The target is bacterial DNA polymerase III subunit chi: MTEVSFHFNVPDRTAYTCRLVRKAHRMGATVVLAGPAPALAHFDRALWTFEDLEFLPHVMLRPGQAIEPRLRATRVWLAQDASEPGHHDVLINLGPDAPAGFESFGKLVEIVSADETERSAARARWRHYATRGYAIQKHEVTA

The starting antibody Fv, with its heavy (HC) and light (LC) chains each numbered sequentially: VH: QVQLVQSGAEVKKPGASVKVSCKAFGYTDNDYSIHWVRQAPGQGLEWVGWIDMFDGVTNYAQKFQGRVTMTRDTSISTAYMELSRLRSDDTAVYYCARSDVKMRALAIWGQGTMVTVSS VL: DIQMTQSPSSVSASVGDRVTIACRASESISSKLNWYQQRPGKAPQLLIYAASSLHSGVPSRFSGSGSGTDFTLTINSLQPEDFATYYCQQSKSSTRTFGGGTKLEIK

This is the structural model for those sequences.
């Protein structure tokens, strides 16, 4: 059953997410970042420029795009539809809604800034997962 | 239907503290934030901070860090703002307001509480 | 903090006039800009959110425009009840900031 975790009060959601992706990548996990196109474009840039001497190899997958065989070994994927990359280790939600197909992943990660609108939307997602019987781990990020 | 009612006017001496209350009526849950905004006589609006009524998380304007404390009591739907080490330039009307998270705006305002700091 | 600059600080106008008030942010705030009206002796009231969206019950003579750093509030055909002070506020940052205000007075 998918393990769901929330990271609350994140002061820099972009930097925090990039660090989580780097950690998962270094541990050999596959990571799918799923969300709306503007969020994907933002994180595509962030993952390439995250730190001056370090960037994370990743593929941005357009909706319905065929995956070239040489890219299938890539471990970090950005997609609007989380099911399309075909990887199931870690899903990071970049959008306001619960990502469709999250049930097929080993882990779902929710990253919530201190923004009051993001916090309110995250509570709605928390209730969605809780009512479906998922155990949820809460991580409060300290400054 | 929904309204915010604040505590009455306060007169304080320099160096004292004041605690203003803001009671919410017509709400069915605690999934909202209360913002505090002050206005000195003849001056503009100045944002002080907010408190999330759900879990009590706060965010303060840098100017007030270390002097302001916001708390809440969810059993009576009440937010509090305490300002310590008062000075004469803290004399102002203090408003509470509820944010609407979709609008990202302060849609509902309390009536204001006059705090006068004088020797 | 994101600084908000309003202009003019005051304006005199007559009933029926069209008035435009400007607000500038120190950095891009997208469309996350609100306008409030404050009548003398009253609490502020929300007029416009998200730069251009009228709050419920606000007359259609009020309109907002802009994005990025430059925003305007326009009042078409001023009414007697419109003589008040107007404030912009950015809502992009978790730490909100207000403009200095524009007092609209009867000419």
């Amino acid at each position: 059953m998918t393990e769901v975790s929330f990271h609350f009060n994140v002061p820099d959601r972009t930097a925090y997410t990039c660090r989580l992706v780097r950690k998962a990548h270094r541990m050999g996990a596959t990571v799918v970042l799923a969300g709306p196109a503007p969020a994907l474009a933002h994180f595509d840039r962030a993952l390439w420029t995250f730190e001056d001497l370090e960037f994370l190899p990743h593929v941005m997958l357009r909706p319905g795009q065929a995956i070239e065989p040489r890219l299938r070994a890539t471990r970090v994927w950005l997609a609007q539809d989380a099911s399309e990359p075909g990887h199931h280790d870690v899903l990071i939600n970049l959008g306001p809604d619960a990502p469709a197909g999250f049930e097929s992943f080993g882990k779902l990660v929710e990253i919530v800034s201190a923004d009051e609108t993001e916090r309110s939307a995250a509570r709605a997602r928390w209730r969605h997962y809780a009512t479906r019987g998922y155990a949820i781990q809460k991580h409060e990020v300290t400054a | 239907q929904v309204q915010l009612v604040q505590s009455g006017a306060e007169v304080k001496k320099p160096g004292a503290s004041v605690k203003v209350s803001c009671k919410a009526f017509g709400y069915t849950d605690n999934d909202y934030s209360i913002h505090w905004v002050r206005q000195a006589p003849g001056q503009g609006l100045e944002w002080v901070g907010w408190i999330d009524m759900f879990d009590g998380v706060t965010n303060y304007a840098q100017k007030f860090q270390g002097r302001v404390t916001m708390t809440r009591d969810t059993s009576i739907s009440t937010a509090y703002m305490e300002l310590s080490r008062l000075r004469s330039d803290d004399t102002a009307v203090y408003y509470c307001a509820r944010s609407d998270v979709k609008m990202r705006a302060l849609a509902i305002w309390g009536q204001g509480t006059m705090v006068t700091v004088s020797s | 903090d994101i600084q908000m600059t309003q202009s003019p600080s005051s304006v005199s106008a007559s009933v029926g006039d069209r008035v435009t008030i400007a607000c500038r942010a120190s950095e891009s705030i997208s469309s996350k800009l609100n306008w409030y009206q404050q009548r003398p002796g009253k609490a502020p009231q929300l007029l416009i959110y998200a730069a251009s969206s009228l709050h419920s019950g606000v007359p259609s003579r009020f309109s907002g425009s802009g994005s990025g750093t430059d925003f305007t509030l326009t009042i078409n055909s001023l009414q007697p009840e419109d003589f008040a002070t107007y404030y912009c506020q950015q809502s992009k940052s978790s730490t909100r900031t207000f403009g200095g205000g524009t007092k609209l007075e009867i000419k």

All structures and binding outcomes described here come from computational prediction, not from measurement.

## Mutant 1

Q: How does HC p.Val57Trp/p.Arg104Tyr compare with the starting design?

A: It is predicted to bind far worse. In the starting design, HC Val57 in CDR-H2 rests against target Arg119, while HC Arg104 in CDR-H3 forms a salt bridge with target Asp115 and a hydrogen bond with Thr117. The mutant cannot be placed reliably, so added bulk and lost charge are only possible explanations.

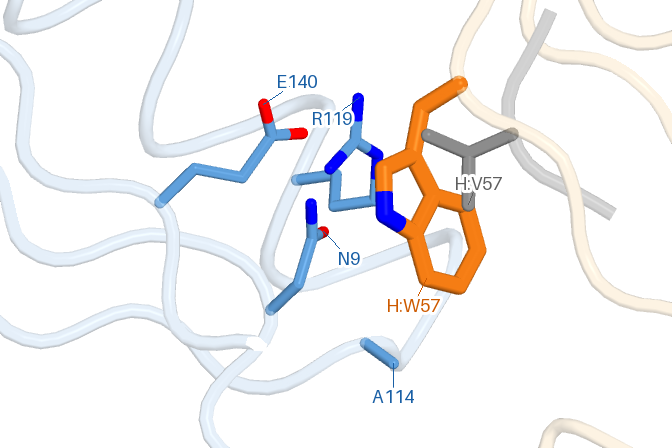
HC p.Val57Trp, with the old side chain gray, the new one orange, and target Asn9, Ala114, Arg119 and Glu140 blue. Here and below, any dashes link polar atoms that lie close in one sampled model; a bond that most other predictions lack is treated as absent in the text.

## Mutant 2

Q: What does HC p.Ser33Asp/p.Ser99Leu do?

A: Predicted to bind better, it becomes the best design so far. In CDR-H1, HC Ser33 only grazes target Glu116, whereas Asp33 forms salt bridges with target Arg119 and Arg123. In CDR-H3, HC Leu99 packs against target Glu116 in place of serine's hydrogen bond.

Elsewhere, HC Asp31 gains a salt bridge to target Arg127, and HC Trp50 and Phe54 settle against target Arg119 and Trp126, respectively. HC His35 loses its hydrogen bond to target Glu116, and HC Asp55 and Val57 let go of target Arg119. An added acid plausibly suits this arginine-rich helix, but neither replacement is tested alone.

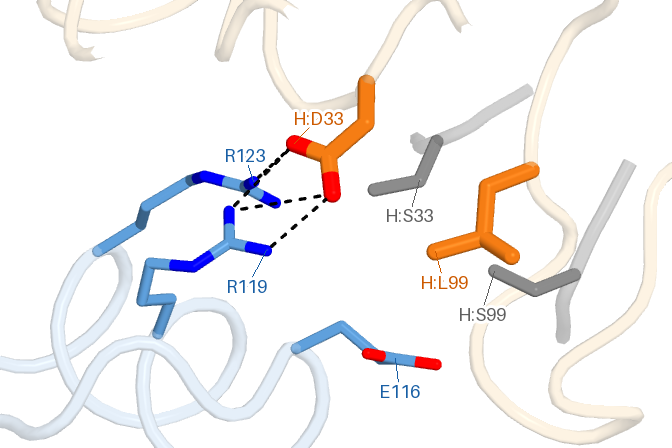
HC p.Ser33Asp/p.Ser99Leu with target Glu116, Arg119 and Arg123.

## Mutant 3

Q: How does HC p.Leu99Lys/p.Val101Ser, in CDR-H3, fare?

A: It is predicted to bind much worse. HC Leu99 and Val101 lie against target Glu116 and Ser120, respectively, and no dependable complex emerges once they are replaced. Lysine might seem a natural partner for glutamate, but nonpolar packing may matter more here.

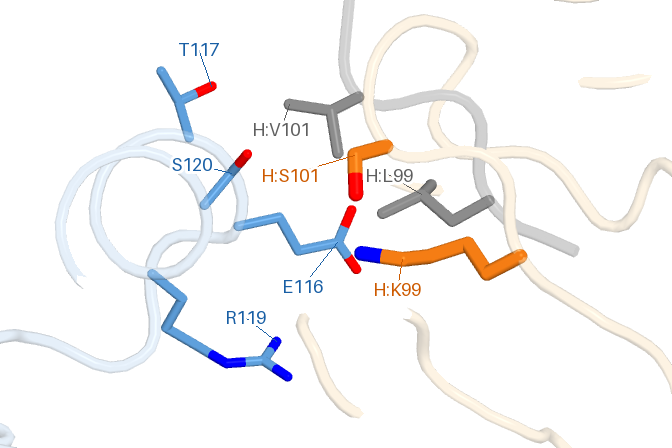
HC p.Leu99Lys/p.Val101Ser with target Glu116, Thr117, Arg119 and Ser120.

## Mutant 4

Q: What follows from HC p.Arg104Tyr/LC p.Arg96Ser?

A: Predicted binding is far worse. HC Arg104 pairs with target Asp115 and Glu116, and LC Arg96 in CDR-L3 also pairs with that glutamate. The mutant's placement is uncertain, perhaps because this acidic patch loses its positive partners.

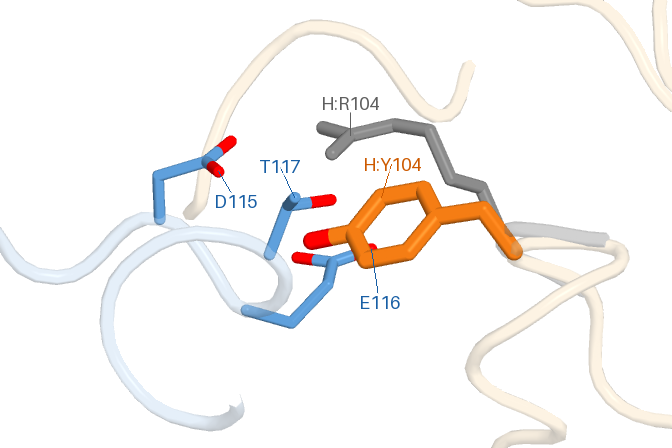
HC p.Arg104Tyr, overlaid on the earlier design's pose, with target Asp115, Glu116 and Thr117.

## Mutant 5

Q: What is the effect of HC p.Val57Pro/LC p.Arg96Tyr?

A: This mutant is predicted to bind far worse, with no trustworthy bound structure. Beforehand, HC Val57 touches target Asn9 and LC Arg96 bridges to target Glu116. Proline may distort the backbone, and tyrosine cannot keep the salt bridge; either could be responsible.

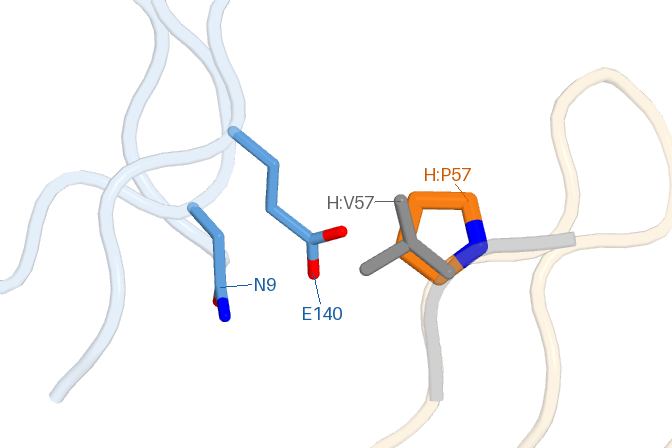
HC p.Val57Pro, overlaid on the earlier design's pose, with target Asn9 and Glu140.

## Mutant 6

Q: How does HC p.Phe54Asp/LC p.Ser94Thr turn out?

A: Much worse binding is predicted. HC Phe54 in CDR-H2 leans on target Arg123 and Trp126, and LC Ser94 in CDR-L3 sits against target Ala114. The new contacts are unresolved, but aspartate may be a poor substitute for the ring's broad surface, or threonine may crowd its site.

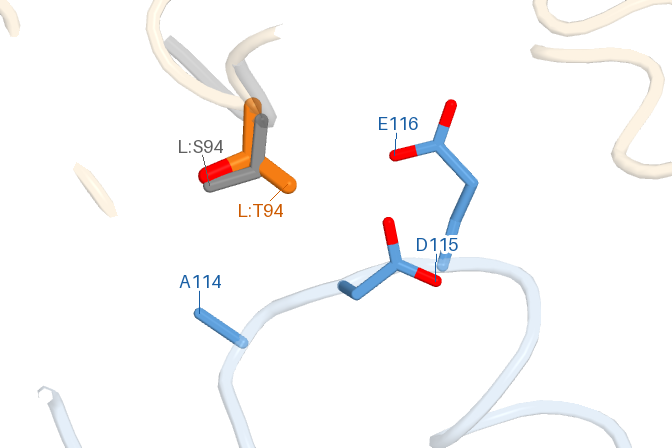
LC p.Ser94Thr, overlaid on the earlier design's pose, with target Ala114, Asp115 and Glu116.

## Mutant 7

Q: What happens with HC p.Asp31Phe/p.Val57Gln?

A: It is predicted to bind far worse. HC Asp31 in CDR-H1 packs against target Arg123 and pairs with Arg127, while HC Val57 meets target Asn9. The mutant has no clear binding position. Losing the acid may contribute, though glutamine's effect cannot be separated from it.

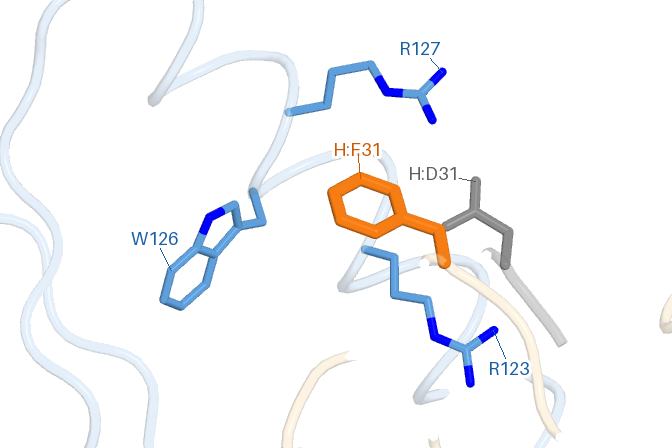
HC p.Asp31Phe with target Arg123, Trp126 and Arg127.

## Mutant 8

Q: What about HC p.Asp31Trp/LC p.Ser94Tyr?

A: The pair makes predicted binding far worse and leaves the complex ill defined. Tryptophan cannot reproduce the salt bridge from HC Asp31 to target Arg127, and tyrosine may be too large where LC Ser94 meets target Ala114.

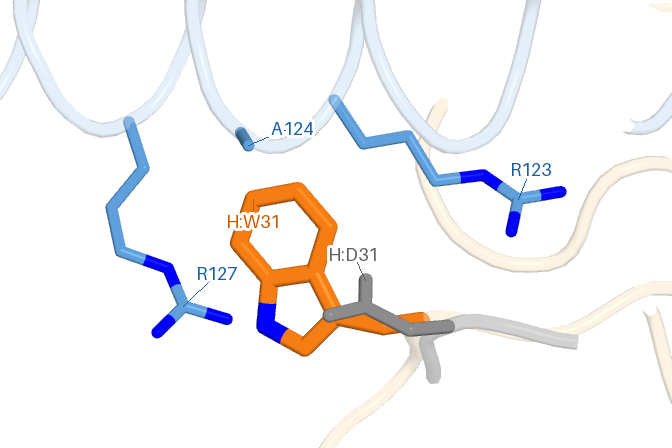
HC p.Asp31Trp with target Arg123, Ala124 and Arg127.

## Mutant 9

Q: What does HC p.Gly56Asp do in CDR-H2?

A: Predicted binding stays about the same, and the replacement is not kept. Neither glycine nor aspartate makes a consistent contact with the target, so the added charge appears to have no partner.

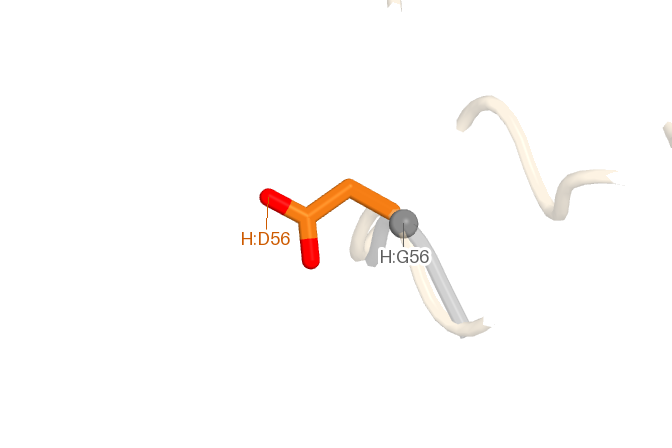
HC p.Gly56Asp, with no target residue near enough to draw.

## Mutant 10

Q: How does LC p.Lys92Leu, in CDR-L3, fare?

A: It is predicted to bind about as well as the best design so far, which stays in place. LC Lys92 has no lasting target contact, and leucine only brushes target Asp115, apparently too lightly to matter.

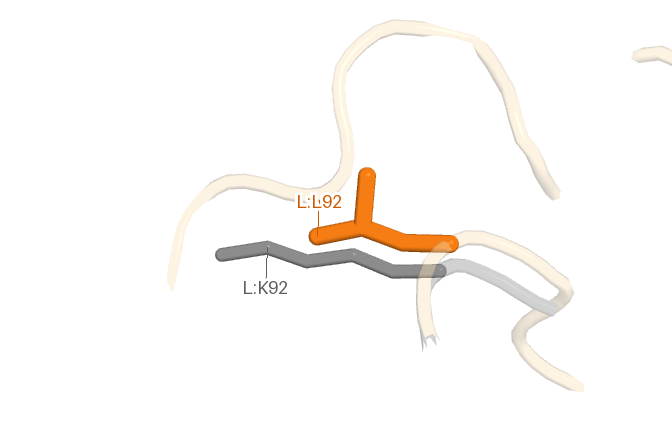
LC p.Lys92Leu, with no target residue close enough to show.

## Mutant 11

Q: What comes of HC p.Asp52Tyr/p.Phe54Tyr?

A: This CDR-H2 mutant is predicted to bind far worse. HC Asp52 forms salt bridges with target Arg119 and Arg123, while HC Phe54 covers target Arg123 and Trp126. No reliable arrangement is found for the mutant. The lost charge is a likely cause, although the new hydroxyl at HC position 54 could also interfere.

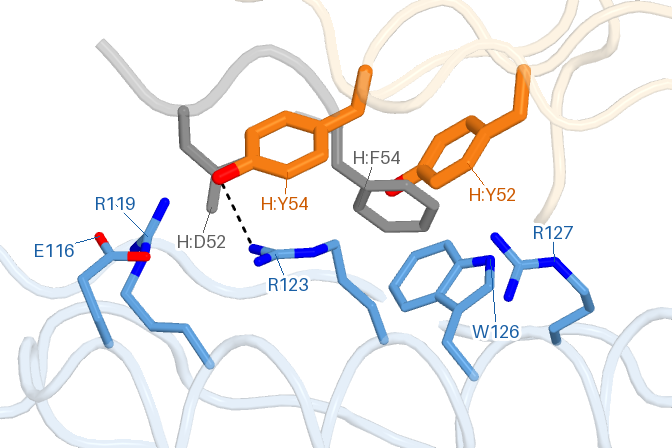
HC p.Asp52Tyr/p.Phe54Tyr with target Glu116, Arg119, Arg123, Trp126 and Arg127.

## Mutant 12

Q: What is the effect of HC p.Asn30Leu/p.Asp55Leu?

A: It is predicted to bind far better and becomes the best design so far. In CDR-H2, HC Asp55 scarcely reaches target Phe8 and Lys138, whereas Leu55 nestles against target Phe8, Arg123 and Trp126 and makes a backbone hydrogen bond with Lys138. HC Thr58 gains a backbone hydrogen bond to target Asn9 as HC Val57 loses its packing there.

HC position 30 in CDR-H1 has no stable target contact before or after. The gain therefore probably comes from hydrophobic Leu55 meeting an aromatic patch, though no mutant isolates it.

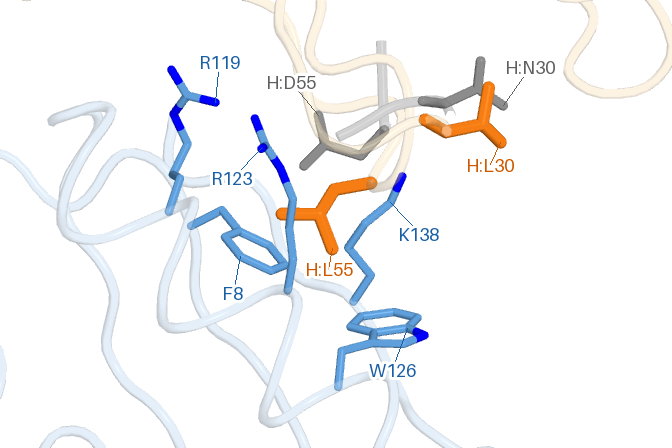
HC p.Asn30Leu/p.Asp55Leu with target Phe8, Arg119, Arg123, Trp126 and Lys138.

## Mutant 13

Q: How does HC p.Asp31Asn/p.Asp52Ile compare with the best design so far?

A: Its predicted binding is far worse. HC position 31 trades a salt bridge with target Arg127 for a hydrogen bond to Arg123. HC Ile52 packs against target Arg119 and Arg123 where aspartate forms salt bridges, and HC Phe54 slips off target Arg123. This suggests that neutral contacts with these arginines cannot stand in for charge pairing.

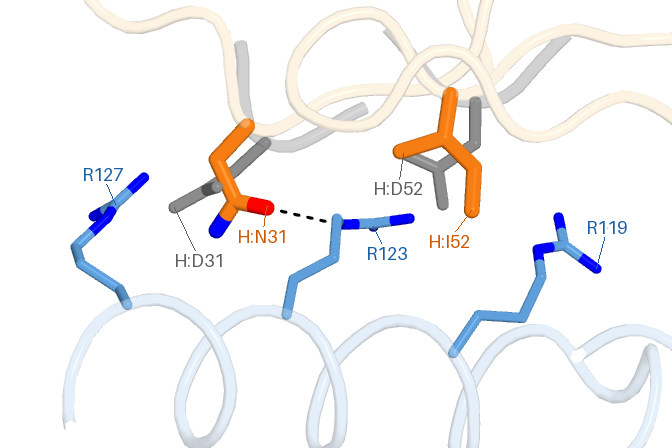
HC p.Asp31Asn/p.Asp52Ile with target Arg119, Arg123 and Arg127.

## Mutant 14

Q: What happens with HC p.Asp33Asn/LC p.Arg96His?

A: The mutant is predicted to bind much worse, and its orientation is uncertain. HC Asp33 pairs with target Arg119 and Arg123, and LC Arg96 with target Glu116. Asparagine is neutral, and histidine is shorter than arginine and mostly uncharged, so either replacement could weaken the attraction.

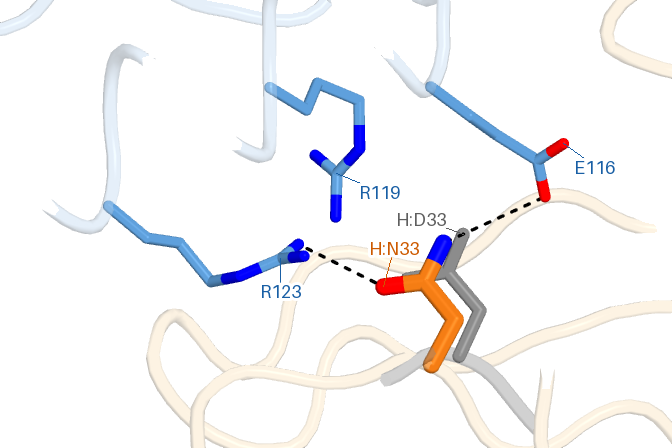
HC p.Asp33Asn with target Glu116, Arg119 and Arg123.

## Mutant 15

Q: What does LC p.Lys92Leu do now that HC Leu30 and Leu55 are present?

A: Predicted binding is essentially unchanged, so the replacement is left out. Neither lysine nor leucine engages the target steadily, which fits a position outside the working interface.

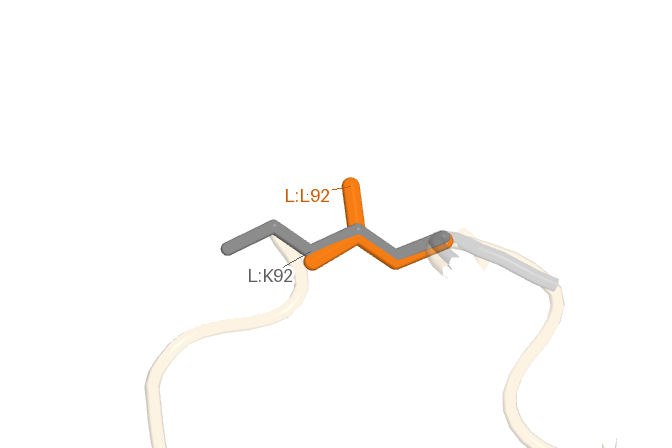
LC p.Lys92Leu, with no target residue within drawing range.

## Mutant 16

Q: What does HC p.Gly56Asp do in that same background?

A: It is predicted to bind better and is carried forward. HC Gly56 just skims target Lys138 and Glu140, whereas Asp56 forms a salt bridge and a backbone hydrogen bond with target Lys138. HC Asp31 also gains a salt bridge to target Arg123. The same replacement makes little difference in mutant 9, so HC Leu55 may have brought the loop within reach of the lysine.

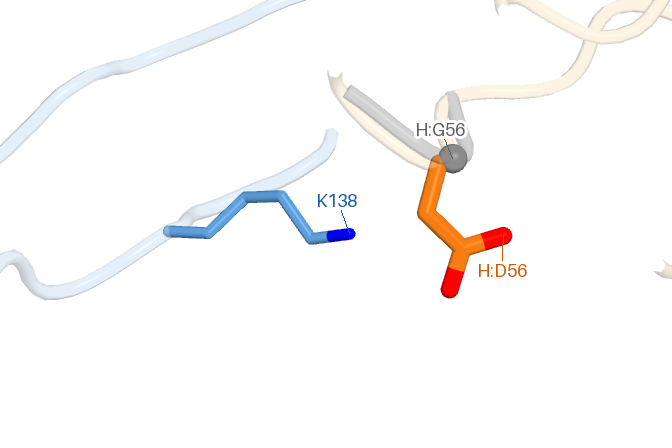
HC p.Gly56Asp with target Lys138.

## Mutant 17

Q: How does HC p.Asp33Ser/p.Leu55Asp fare?

A: With these starting residues restored, it is predicted to bind far worse. Serine cannot keep the salt bridges from HC Asp33 to target Arg119 and Arg123, and aspartate probably fits poorly where HC Leu55 meets target Phe8 and Trp126. No convincing complex is modelled, and the share of each replacement is unknown.

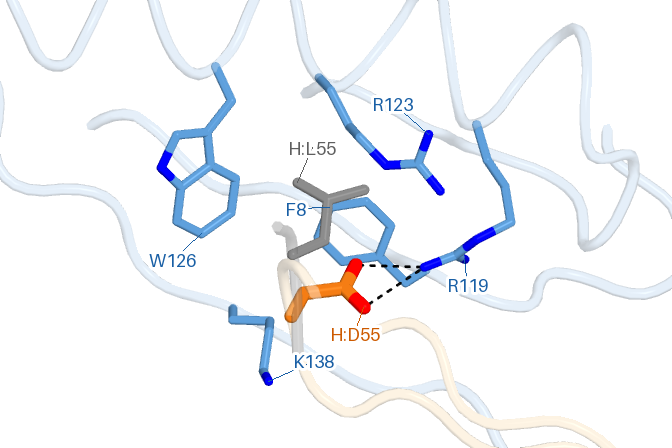
HC p.Leu55Asp with target Phe8, Arg119, Arg123, Trp126 and Lys138.

## The resulting design

The best design overall is mutant 16, which carries HC p.Asn30Leu/p.Ser33Asp/p.Asp55Leu/p.Gly56Asp/p.Ser99Leu and is predicted to bind far better than the starting design.

Its sequence: VH: QVQLVQSGAEVKKPGASVKVSCKAFGYTDLDYDIHWVRQAPGQGLEWVGWIDMFLDVTNYAQKFQGRVTMTRDTSISTAYMELSRLRSDDTAVYYCARLDVKMRALAIWGQGTMVTVSS VL: DIQMTQSPSSVSASVGDRVTIACRASESISSKLNWYQQRPGKAPQLLIYAASSLHSGVPSRFSGSGSGTDFTLTINSLQPEDFATYYCQQSKSSTRTFGGGTKLEIK

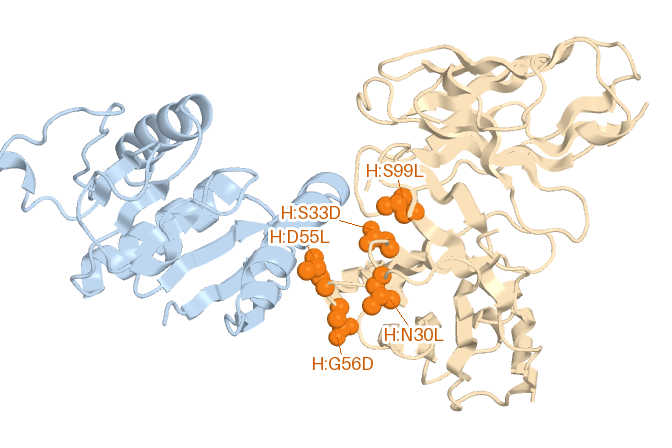
The whole final complex, with the target pale blue, the binder pale orange, and side chains that differ from the start as orange spheres.

## What this target wants

The predictions favor complementary charges. Aspartates at HC 31, 33 and 52 face the target's helical Arg119, Arg123 and Arg127, while arginines at HC 104 and LC 96 meet its acidic Asp115–Glu116 patch.

They also favor hydrophobic packing, with HC Phe54 and Leu55 on the surface formed by target Phe8, Arg123 and Trp126, and HC Leu99 and Val101 around target Glu116 and Ser120. Aspartate at HC 56 helps when it can reach target Lys138, whereas lysine and leucine serve about equally at LC 92.

The predictions disfavor neutralizing the paired charges, making those hydrophobic positions polar, and possibly enlarging LC Ser94 or replacing HC Val57. These cautions all come from double mutants, so the overall pattern is firmer than the verdict on any single position.